The starting design was a 79-residue minibinder, modelled with two helices against the strands and a short helix of its target, SsrA-binding protein from an Alphaproteobacteria bacterium. Everything here about structure and binding is a computational prediction, and none of it comes from an assay.

Target: MSNIKKEPLEQIIIAKNKKAYFDYEILEEFEAGIMLAGSEVKSLRVNGCTIVDSHADLRSGAGTEELFLTNLQIPEYKGAKNFTHKPRRERKLLLHKREIRKLIGKIKLKGLTIIPLLIYFNHKGLVKITLGLGRGKNKADKREVIKEREWKRDKAREMKK

Starting design: NDDYSDNEGESDEEFFRRVMRHRFRRYKKRKKKGKADAKRVLRTMKVQKRVFLLMAKPEERKKIKKTYKKYKKLVKKLQ

Backbone model:
């Protein structure tokens, strides 16, 4: 036992949403799993993915709430002969129901948005996503909504004549 | 406000510094700074530090913590 600092971690960063740190005031973060096909896991190792355009949506149906990640792009895996995934398919996020219910309360009460921040392989080789819960100048900030409305009104008048 | 740009070759530590400076400048521009405003910006900085410590190289972690502590002090000084 000679490791003085910490145990080596074999976390492998796949993609980051850097713009989110400027667009949002991130007040909380949490981790979720993601349901993936085998070809998607292989593609993440070889090709990576595009996370910056993705978003997390809460879905209600048949008495249950689930969290989905939409518009995450995982490229096709070229080595797959039998099956290849659709790059932008919707994917279920794995979170305990108790955690999802806490998120629903915070979103409704405080007007917060769920923002994908980071996707990575953890030390066990599982794909995880770090999500932020925050306010954006585009949505949650009522001052921003008012300014955006005024700007759009002024811009439309100018551009459309 | 500077448009966000993805600076080629920028380390996670360098980017974290830009993010902290951005958060601090927005806080500094507020005309009225109550306890809730300071609490919120400090929480945001802390959350961002935690995520950056998760993704940054081991050799960058000390610099990230040092940057966070610097901006935490600056926010508290204006409080």
């Amino acid at each position: 036992m000679s490791n003085i600092k910490k145990e080596p971690l074999e976390q492998i960063i796949i993609a980051k949403n850097k713009k989110a740190y400027f667009d949002y005031e991130i007040l909380e973060e949490f981790e979720a799993g993601i349901m993936l096909a085998g070809s998607e896991v292989k593609s993440l190792r070889v090709n990576g993915c595009t996370i910056v355009d993705s978003h997390a949506d809460l879905r209600s149906g048949a008495g249950t709430e689930e969290l989905f990640l939409t518009n995450l792009q995982i490229p096709e895996y070229k080595g797959a002969k039998n099956f290849t995934h659709k790059p932008r398919r919707e994917r279920k996020l794995l979170l305990h129901k108790r955690e999802i219910r806490k998120l629903i309360g915070k979103i409704k009460l405080k007007g917060l948005t769920i923002i994908p921040l980071l996707i990575y392989f953890n030390h066990k080789g599982l794909v995880k996503i770090t999500l932020g819960l925050g306010r954006g100048k585009n949505k949650a900030d009522k001052r921003e909504v008012i300014k955006e409305r005024e700007w759009k009104r002024d811009k439309a008048r100018e551009m459309k004549k | 406000n500077d448009d966000y740009s993805d600076n080629e070759g920028e380390s996670d530590e360098e980017f974290f510094r830009r993010v902290m400076r951005h958060r601090f400048r927005r806080y500094k521009k507020r005309k009225k700074k109550g306890k809730a405003d300071a609490k919120r910006v400090l929480r945001t900085m802390k959350v961002q530090k935690r995520v950056f410590l998760l993704m940054a190289k081991p050799e960058e972690r000390k610099k990230i913590k040092k940057t966070y502590k610097k901006y935490k002090k600056l926010v508290k000084k204006l409080q």

The binder's opening loop and first helix gathered Tyr4, Phe15, Val19 and His22 around the target's Phe22, while Asp6 and Asp12 formed salt bridges with the target's Lys18 and Lys16, respectively. The binder's second helix crossed the strands, where Arg40 and Arg50 paired with the target's Glu25 and Glu29, and Leu54 and Met55 rested on the target's Leu118. Each variant carried substitutions in the binder and was compared with its parent, the best design up to that point.

## Variant 1

Tyrosine 4 to phenylalanine, with glutamate 59 to serine, gave a poorer predicted binder. In the opening loop, Tyr4 had lain against the target's Lys18, Lys19 and Phe22, but Phe4 kept only Phe22. Position 59, in the third helix, had no lasting contact either way. The reduced packing may have mattered, though neither substitution was tested alone.

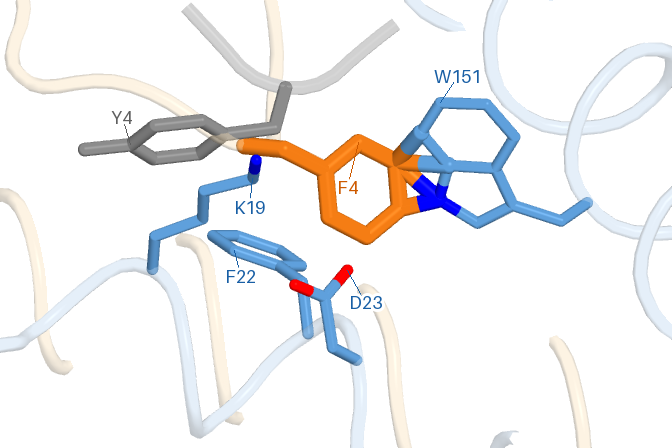
Tyrosine 4 to phenylalanine near the target's Lys19 and Phe22, with the old side chain gray, the new one orange and target residues blue. Throughout, dashed lines are the polar contacts of just the one model drawn; only those that persist from model to model count as bonds in the text.

## Variant 2

Histidine 22 to arginine and valine 47 to isoleucine were predicted to weaken binding greatly. The binder's Arg22 gained a hydrogen bond to the backbone of the target's Phe22, as the binder's Arg23 lost one there. The larger Ile47 added the target's Leu27 to its neighbors, while the binder's Arg40 lost it. These near-even exchanges do not explain so large a drop.

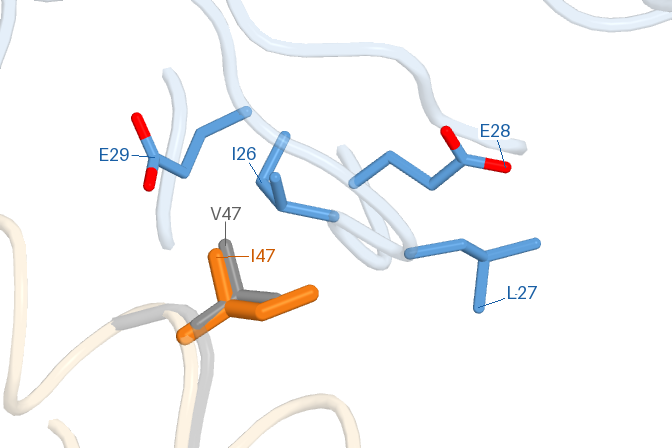
Valine 47 to isoleucine beside the target's Leu27, Glu28 and Glu29.

## Variant 3

Aspartate 12 to tyrosine, phenylalanine 15 to tyrosine and valine 51 to arginine made a far poorer predicted binder. No reliable pose emerged, so the new contacts are unknown. The substitutions removed the charge that paired with the target's Lys16, added a hydroxyl to the ring beside its Phe22, and put a long, charged side chain in place of a compact one. Any could have contributed.

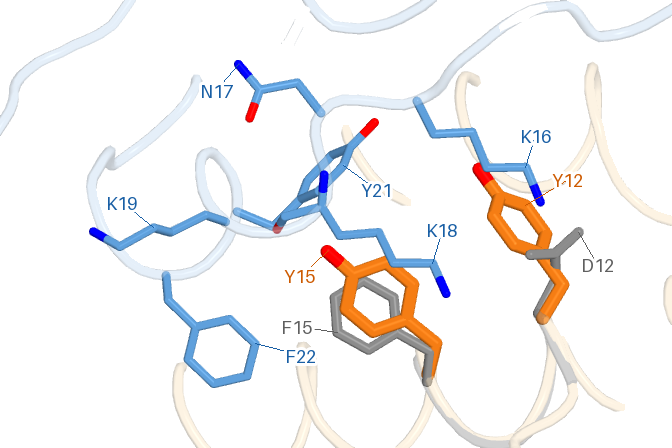
Phenylalanine 15 to tyrosine and aspartate 12 to tyrosine, overlaid on the parent's pose near the target's Lys16, Lys18 and Phe22.

## Variant 4

Together, aspartate 12 to tyrosine, arginine 23 to tyrosine and arginine 61 to glutamine were predicted to destabilize the complex severely. Tyr12 traded the salt bridge with the target's Lys16 for packing on its Ile13. The binder's Tyr23 still hydrogen-bonded to the target's backbone, and position 61 stayed clear of the interface. The binder's Leu54 and Met55 also lost some packing, and new contacts elsewhere apparently did not compensate.

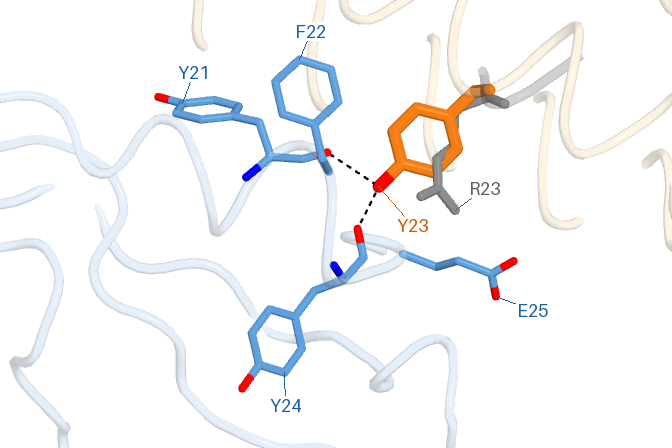
Arginine 23 to tyrosine among the target's Tyr21, Tyr24 and Glu25.

## Variant 5

Predicted binding weakened sharply with tyrosine 4 to arginine, aspartate 12 to glutamate and phenylalanine 15 to aspartate. Both new acids formed salt bridges with the target's Lys18, but Arg4 made no lasting contact, and the binder's Arg23 lost its hydrogen bonds to the target's backbone. Two aromatic rings had left the target's Phe22, which suggests that exposed charge pairs were a poor substitute for nonpolar packing.

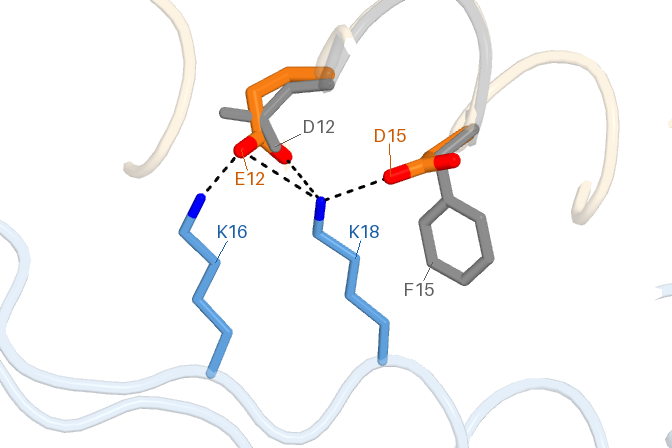
Phenylalanine 15 to aspartate and aspartate 12 to glutamate beside the target's Lys16 and Lys18.

## Variant 6

Phenylalanine 15 to leucine, paired with arginine 18 to methionine, yielded a much poorer predicted binder. Leu15 met the target's Lys18 and Tyr21 but no longer its Phe22, which the binder's position 18 only grazed before and after. The binder shifted, and its His22 also lost that ring. Hydrophobicity alone may not replace a broad aromatic face at position 15.

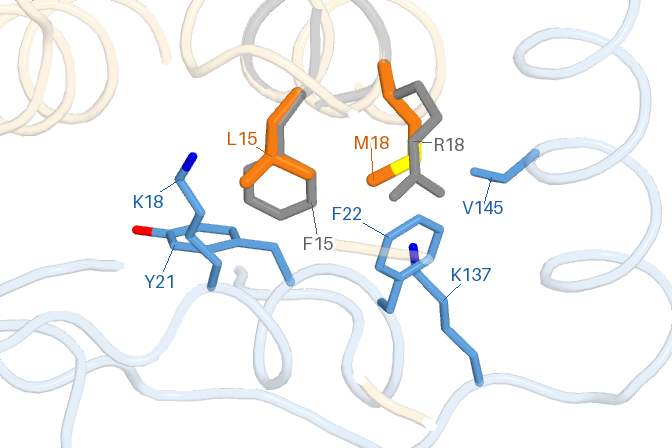
Phenylalanine 15 to leucine and arginine 18 to methionine near the target's Lys18, Tyr21 and Phe22.

## Variant 7

Phenylalanine 15 to leucine, valine 19 to glutamine and threonine 44 to isoleucine were predicted to destabilize the complex greatly. The binder moved again, and its positions 4, 15, 19 and 22 all lost the target's Phe22. Ile44 met the target's Glu28, whereas threonine had lain on Glu25 and Ile26. The breakup of the cluster around the target's Phe22 is a likely cause.

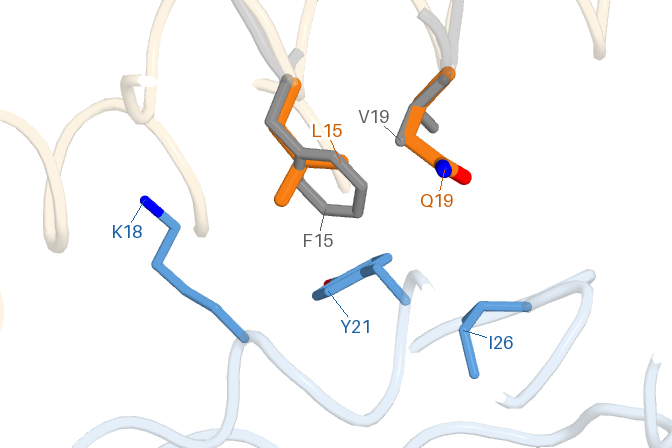
Phenylalanine 15 to leucine and valine 19 to glutamine near the target's Lys18 and Tyr21.

## Variant 8

With histidine 22 to leucine, arginine 30 to phenylalanine and valine 47 to leucine, the design became a far poorer predicted binder. It could not be placed with confidence. The binder's His22 had touched the target's Phe22, Arg30 had brushed its Glu25, and Val47 had sat against its Glu28 and Glu29. Greasier side chains may suit these partly polar surroundings badly, but no new contacts were available to check this.

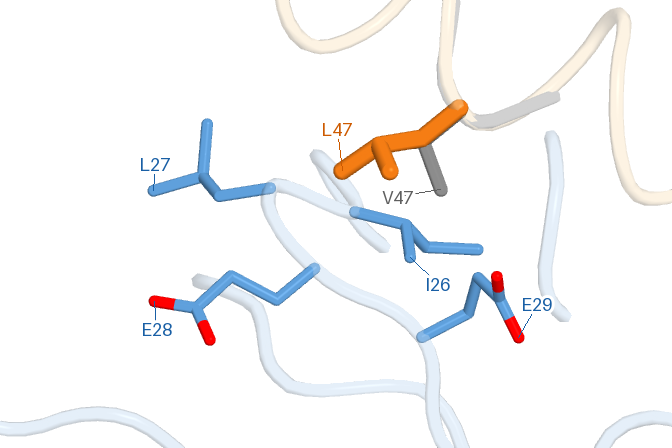
Valine 47 to leucine, overlaid on the parent's pose by the target's Ile26, Leu27, Glu28 and Glu29.

## Variant 9

Phenylalanine 15 to glutamine, arginine 40 to tyrosine and arginine 61 to glycine were predicted to weaken binding drastically. The pose was uncertain. Both interface helices had given something up: the first its ring against the target's Phe22, the second its salt bridge to the target's Glu25. Glycine might also have loosened the third helix.

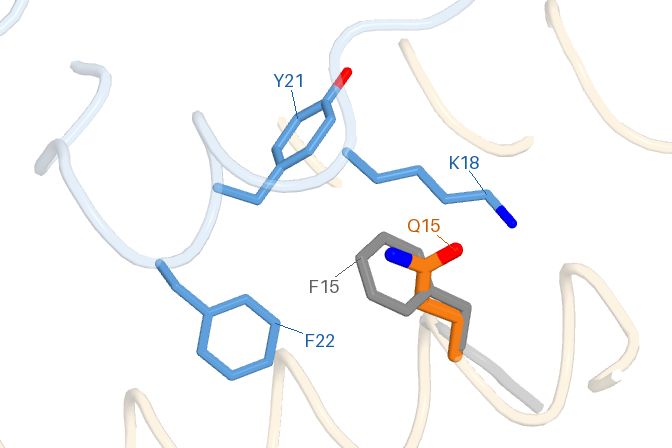
Phenylalanine 15 to glutamine, overlaid on the parent's pose near the target's Lys18, Tyr21 and Phe22.

## Variant 10

A much poorer predicted binder came from aspartate 12 to glycine, phenylalanine 15 to tyrosine and phenylalanine 52 to leucine. There was no dependable pose to inspect. Glycine could not pair with the target's Lys16, and leucine replaced a ring that had rested on its Tyr21. Tyr15 had now appeared in two large predicted losses, though always with other substitutions.

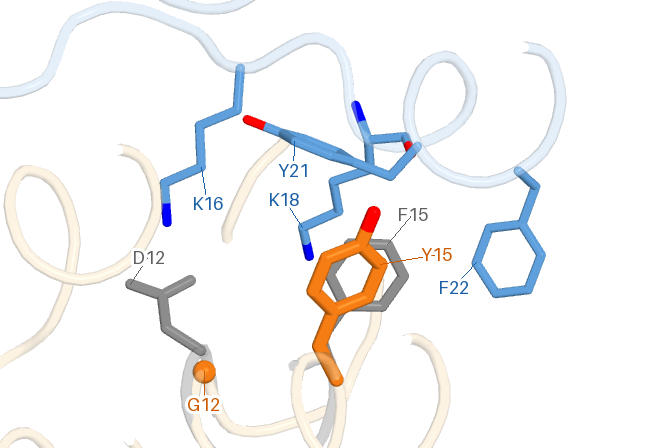
Phenylalanine 15 to tyrosine and aspartate 12 to glycine, overlaid on the parent's pose near the target's Lys16, Lys18 and Phe22.

## Variant 11

Tyrosine 4 to glutamate, phenylalanine 15 to lysine and arginine 50 to tryptophan were predicted to leave the complex far less stable. No convincing arrangement was found. Charges replaced two rings around the target's Phe22, and Lys15 might have been repelled by the target's Lys18. Tryptophan also could not keep the salt bridge to the target's Glu29.

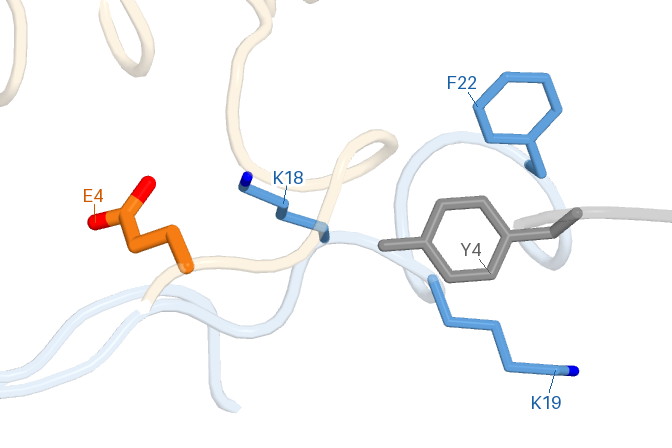
Tyrosine 4 to glutamate, overlaid on the parent's pose beside the target's Lys18, Lys19 and Phe22.

## Variant 12

Arginine 26 to histidine, arginine 40 to aspartate and valine 51 to phenylalanine greatly weakened predicted binding. The binder's position 26 had no stable partner, while Asp40 exchanged a salt bridge with the target's Glu25 for one with its Arg135. Phe51 reached the target's Tyr21, Leu117 and Leu118, but the binder's Arg50 lost the target's Glu29, and Leu54 lost its Tyr120. The bulky ring may have pushed its neighbors away.

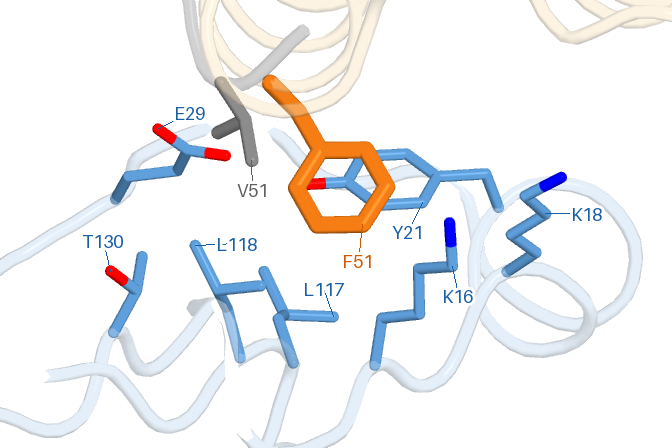
Valine 51 to phenylalanine among the target's Tyr21, Glu29, Leu117 and Leu118.

## Variant 13

Histidine 22 to arginine, with valine 51 to isoleucine, gave a better predicted binder. The binder's Arg22 packed on the target's Phe22 and took over the hydrogen bond to its backbone from the binder's Arg23, which bonded to the backbone of the target's Tyr24 instead. Ile51 kept the target's Glu29 and added its Tyr21, and the backbone of the binder's Leu54 bonded to the target's Gln11.

One extra carbon at position 51 may have improved the fit without crowding. Arg22 had also been in variant 2, so it was no guarantee of a gain. Both substitutions passed into the new parent.

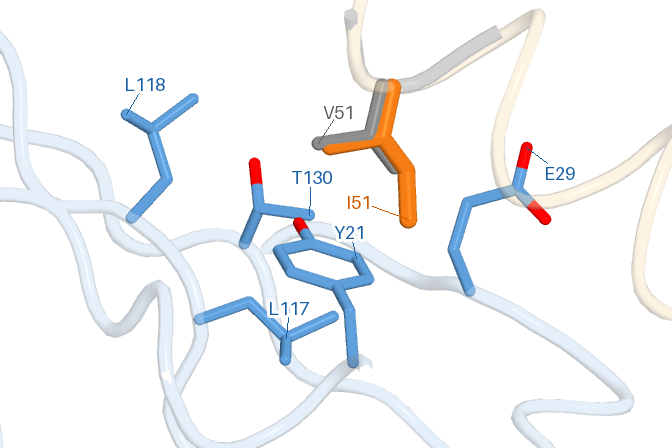
Valine 51 to isoleucine between the target's Tyr21, Glu29 and Leu118.

## Variant 14

Aspartate 12 to glutamate, arginine 23 to histidine and arginine 50 to asparagine were predicted to destabilize the complex. Glu12 preserved the salt bridge to the target's Lys16. The shorter His23 bonded to the backbone of the target's Tyr21 but not Tyr24, and neutral Asn50 lost the target's Glu29. The two arginines had probably supplied useful reach and charge.

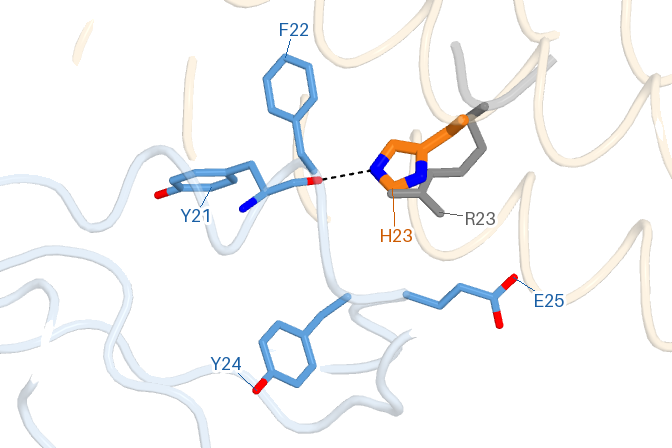
Arginine 23 to histidine near the target's Tyr21, Phe22 and Tyr24.

## Variant 15

Aspartate 12 to glutamate and arginine 43 to lysine produced a far poorer predicted binder. Both preserved charge, and Glu12 still paired with the target's Lys16. Lys43 packed on the target's Leu27 but lacked the hydrogen bond that arginine made to its backbone in the parent. The binder's bond to the target's Gln11 also vanished. Arginine's branched tip may matter here, although these small changes hardly explain the size of the loss.

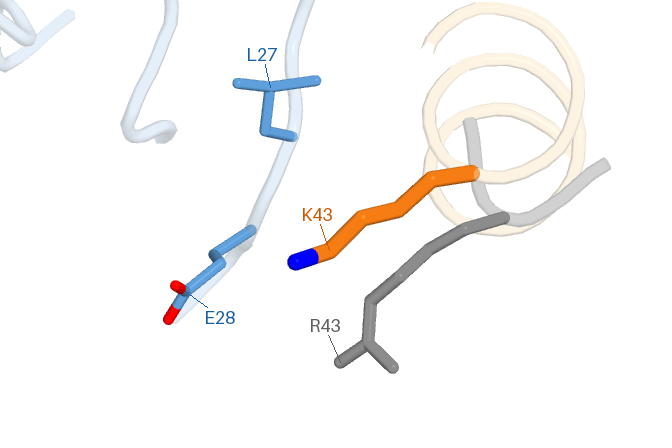
Arginine 43 to lysine beside the target's Leu27 and Glu28.

## Variant 16

Tyrosine 4 to phenylalanine, arginine 30 to leucine and leucine 54 to phenylalanine were predicted to strengthen binding. Unlike in variant 1, Phe4 held the target's Lys18, Lys19 and Phe22, as tyrosine had. Position 30 had no regular contact before or after. Phe54 retained the backbone bond to the target's Gln11 and the packing on its Leu118 and Tyr120, and now packed on Gln11 too. That broader coverage is a plausible source of the gain, though it was not isolated. All three were carried forward.

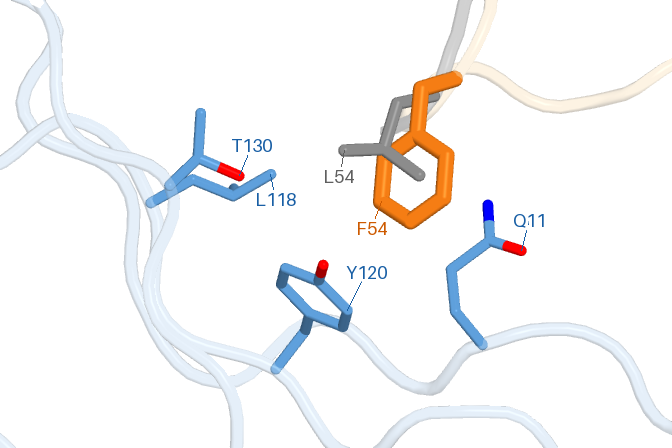
Leucine 54 to phenylalanine against the target's Gln11, Leu118 and Tyr120.

## Variant 17

Phenylalanine 4 to glutamate, phenylalanine 15 to lysine and isoleucine 51 to asparagine were predicted to weaken binding severely. As in variant 11, which shared Glu4 and Lys15, no trustworthy pose resulted. Two rings were again stripped from the target's Phe22, and a polar amide replaced the hydrocarbon beside its Glu29. The loss of nonpolar packing is a likely explanation.

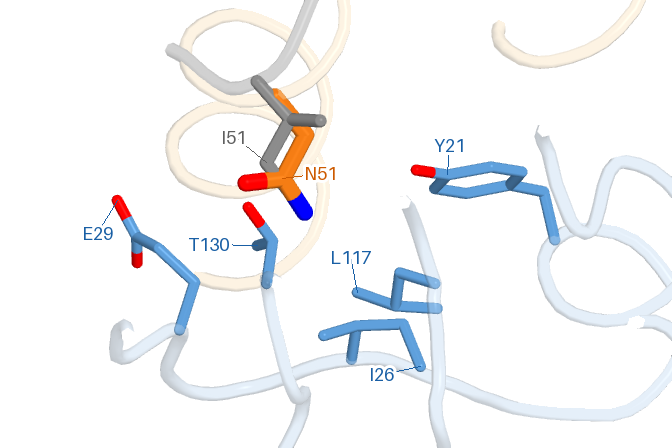
Isoleucine 51 to asparagine, overlaid on the parent's pose near the target's Tyr21, Glu29 and Leu117.

## What the predictions favor

The best design was variant 16, a far better predicted binder than the start, with a confidently modelled interface. It carried Phe4, Arg22, Leu30, Ile51 and Phe54.

Final design: NDDFSDNEGESDEEFFRRVMRRRFRRYKKLKKKGKADAKRVLRTMKVQKRIFLFMAKPEERKKIKKTYKKYKKLVKKLQ

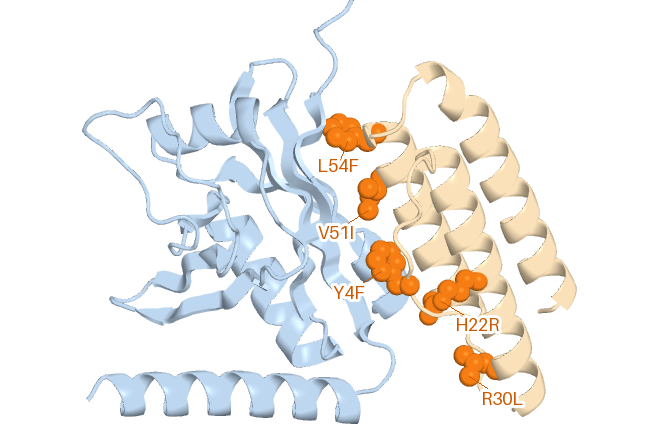
The whole final complex, with the target pale blue, the binder pale orange and the side chains that differ from the start as orange spheres.

The predictions favor enclosing the target's Phe22 with an aromatic ring at binder position 4, phenylalanine at 15 and a compact nonpolar residue at 19. Every variant that replaced Phe15 was a far poorer predicted binder, although each had other substitutions too. Along the second helix, the favored pattern is valine at 47, isoleucine at 51 beside the target's Glu29, phenylalanine at 52 on its Tyr21, and phenylalanine at 54 with methionine at 55 over its Leu118.

Around this packing, the predictions favor aspartates at binder positions 6 and 12 for the target's lysines, arginines at 40 and 50 for its glutamates, and arginines at 22, 23 and 43 for its exposed backbone. They argue against trading the aromatic rings for charges, shortening those arginines, or putting bulky or polar side chains at 51. Since substitutions always came in groups, these preferences remain inferences about combinations.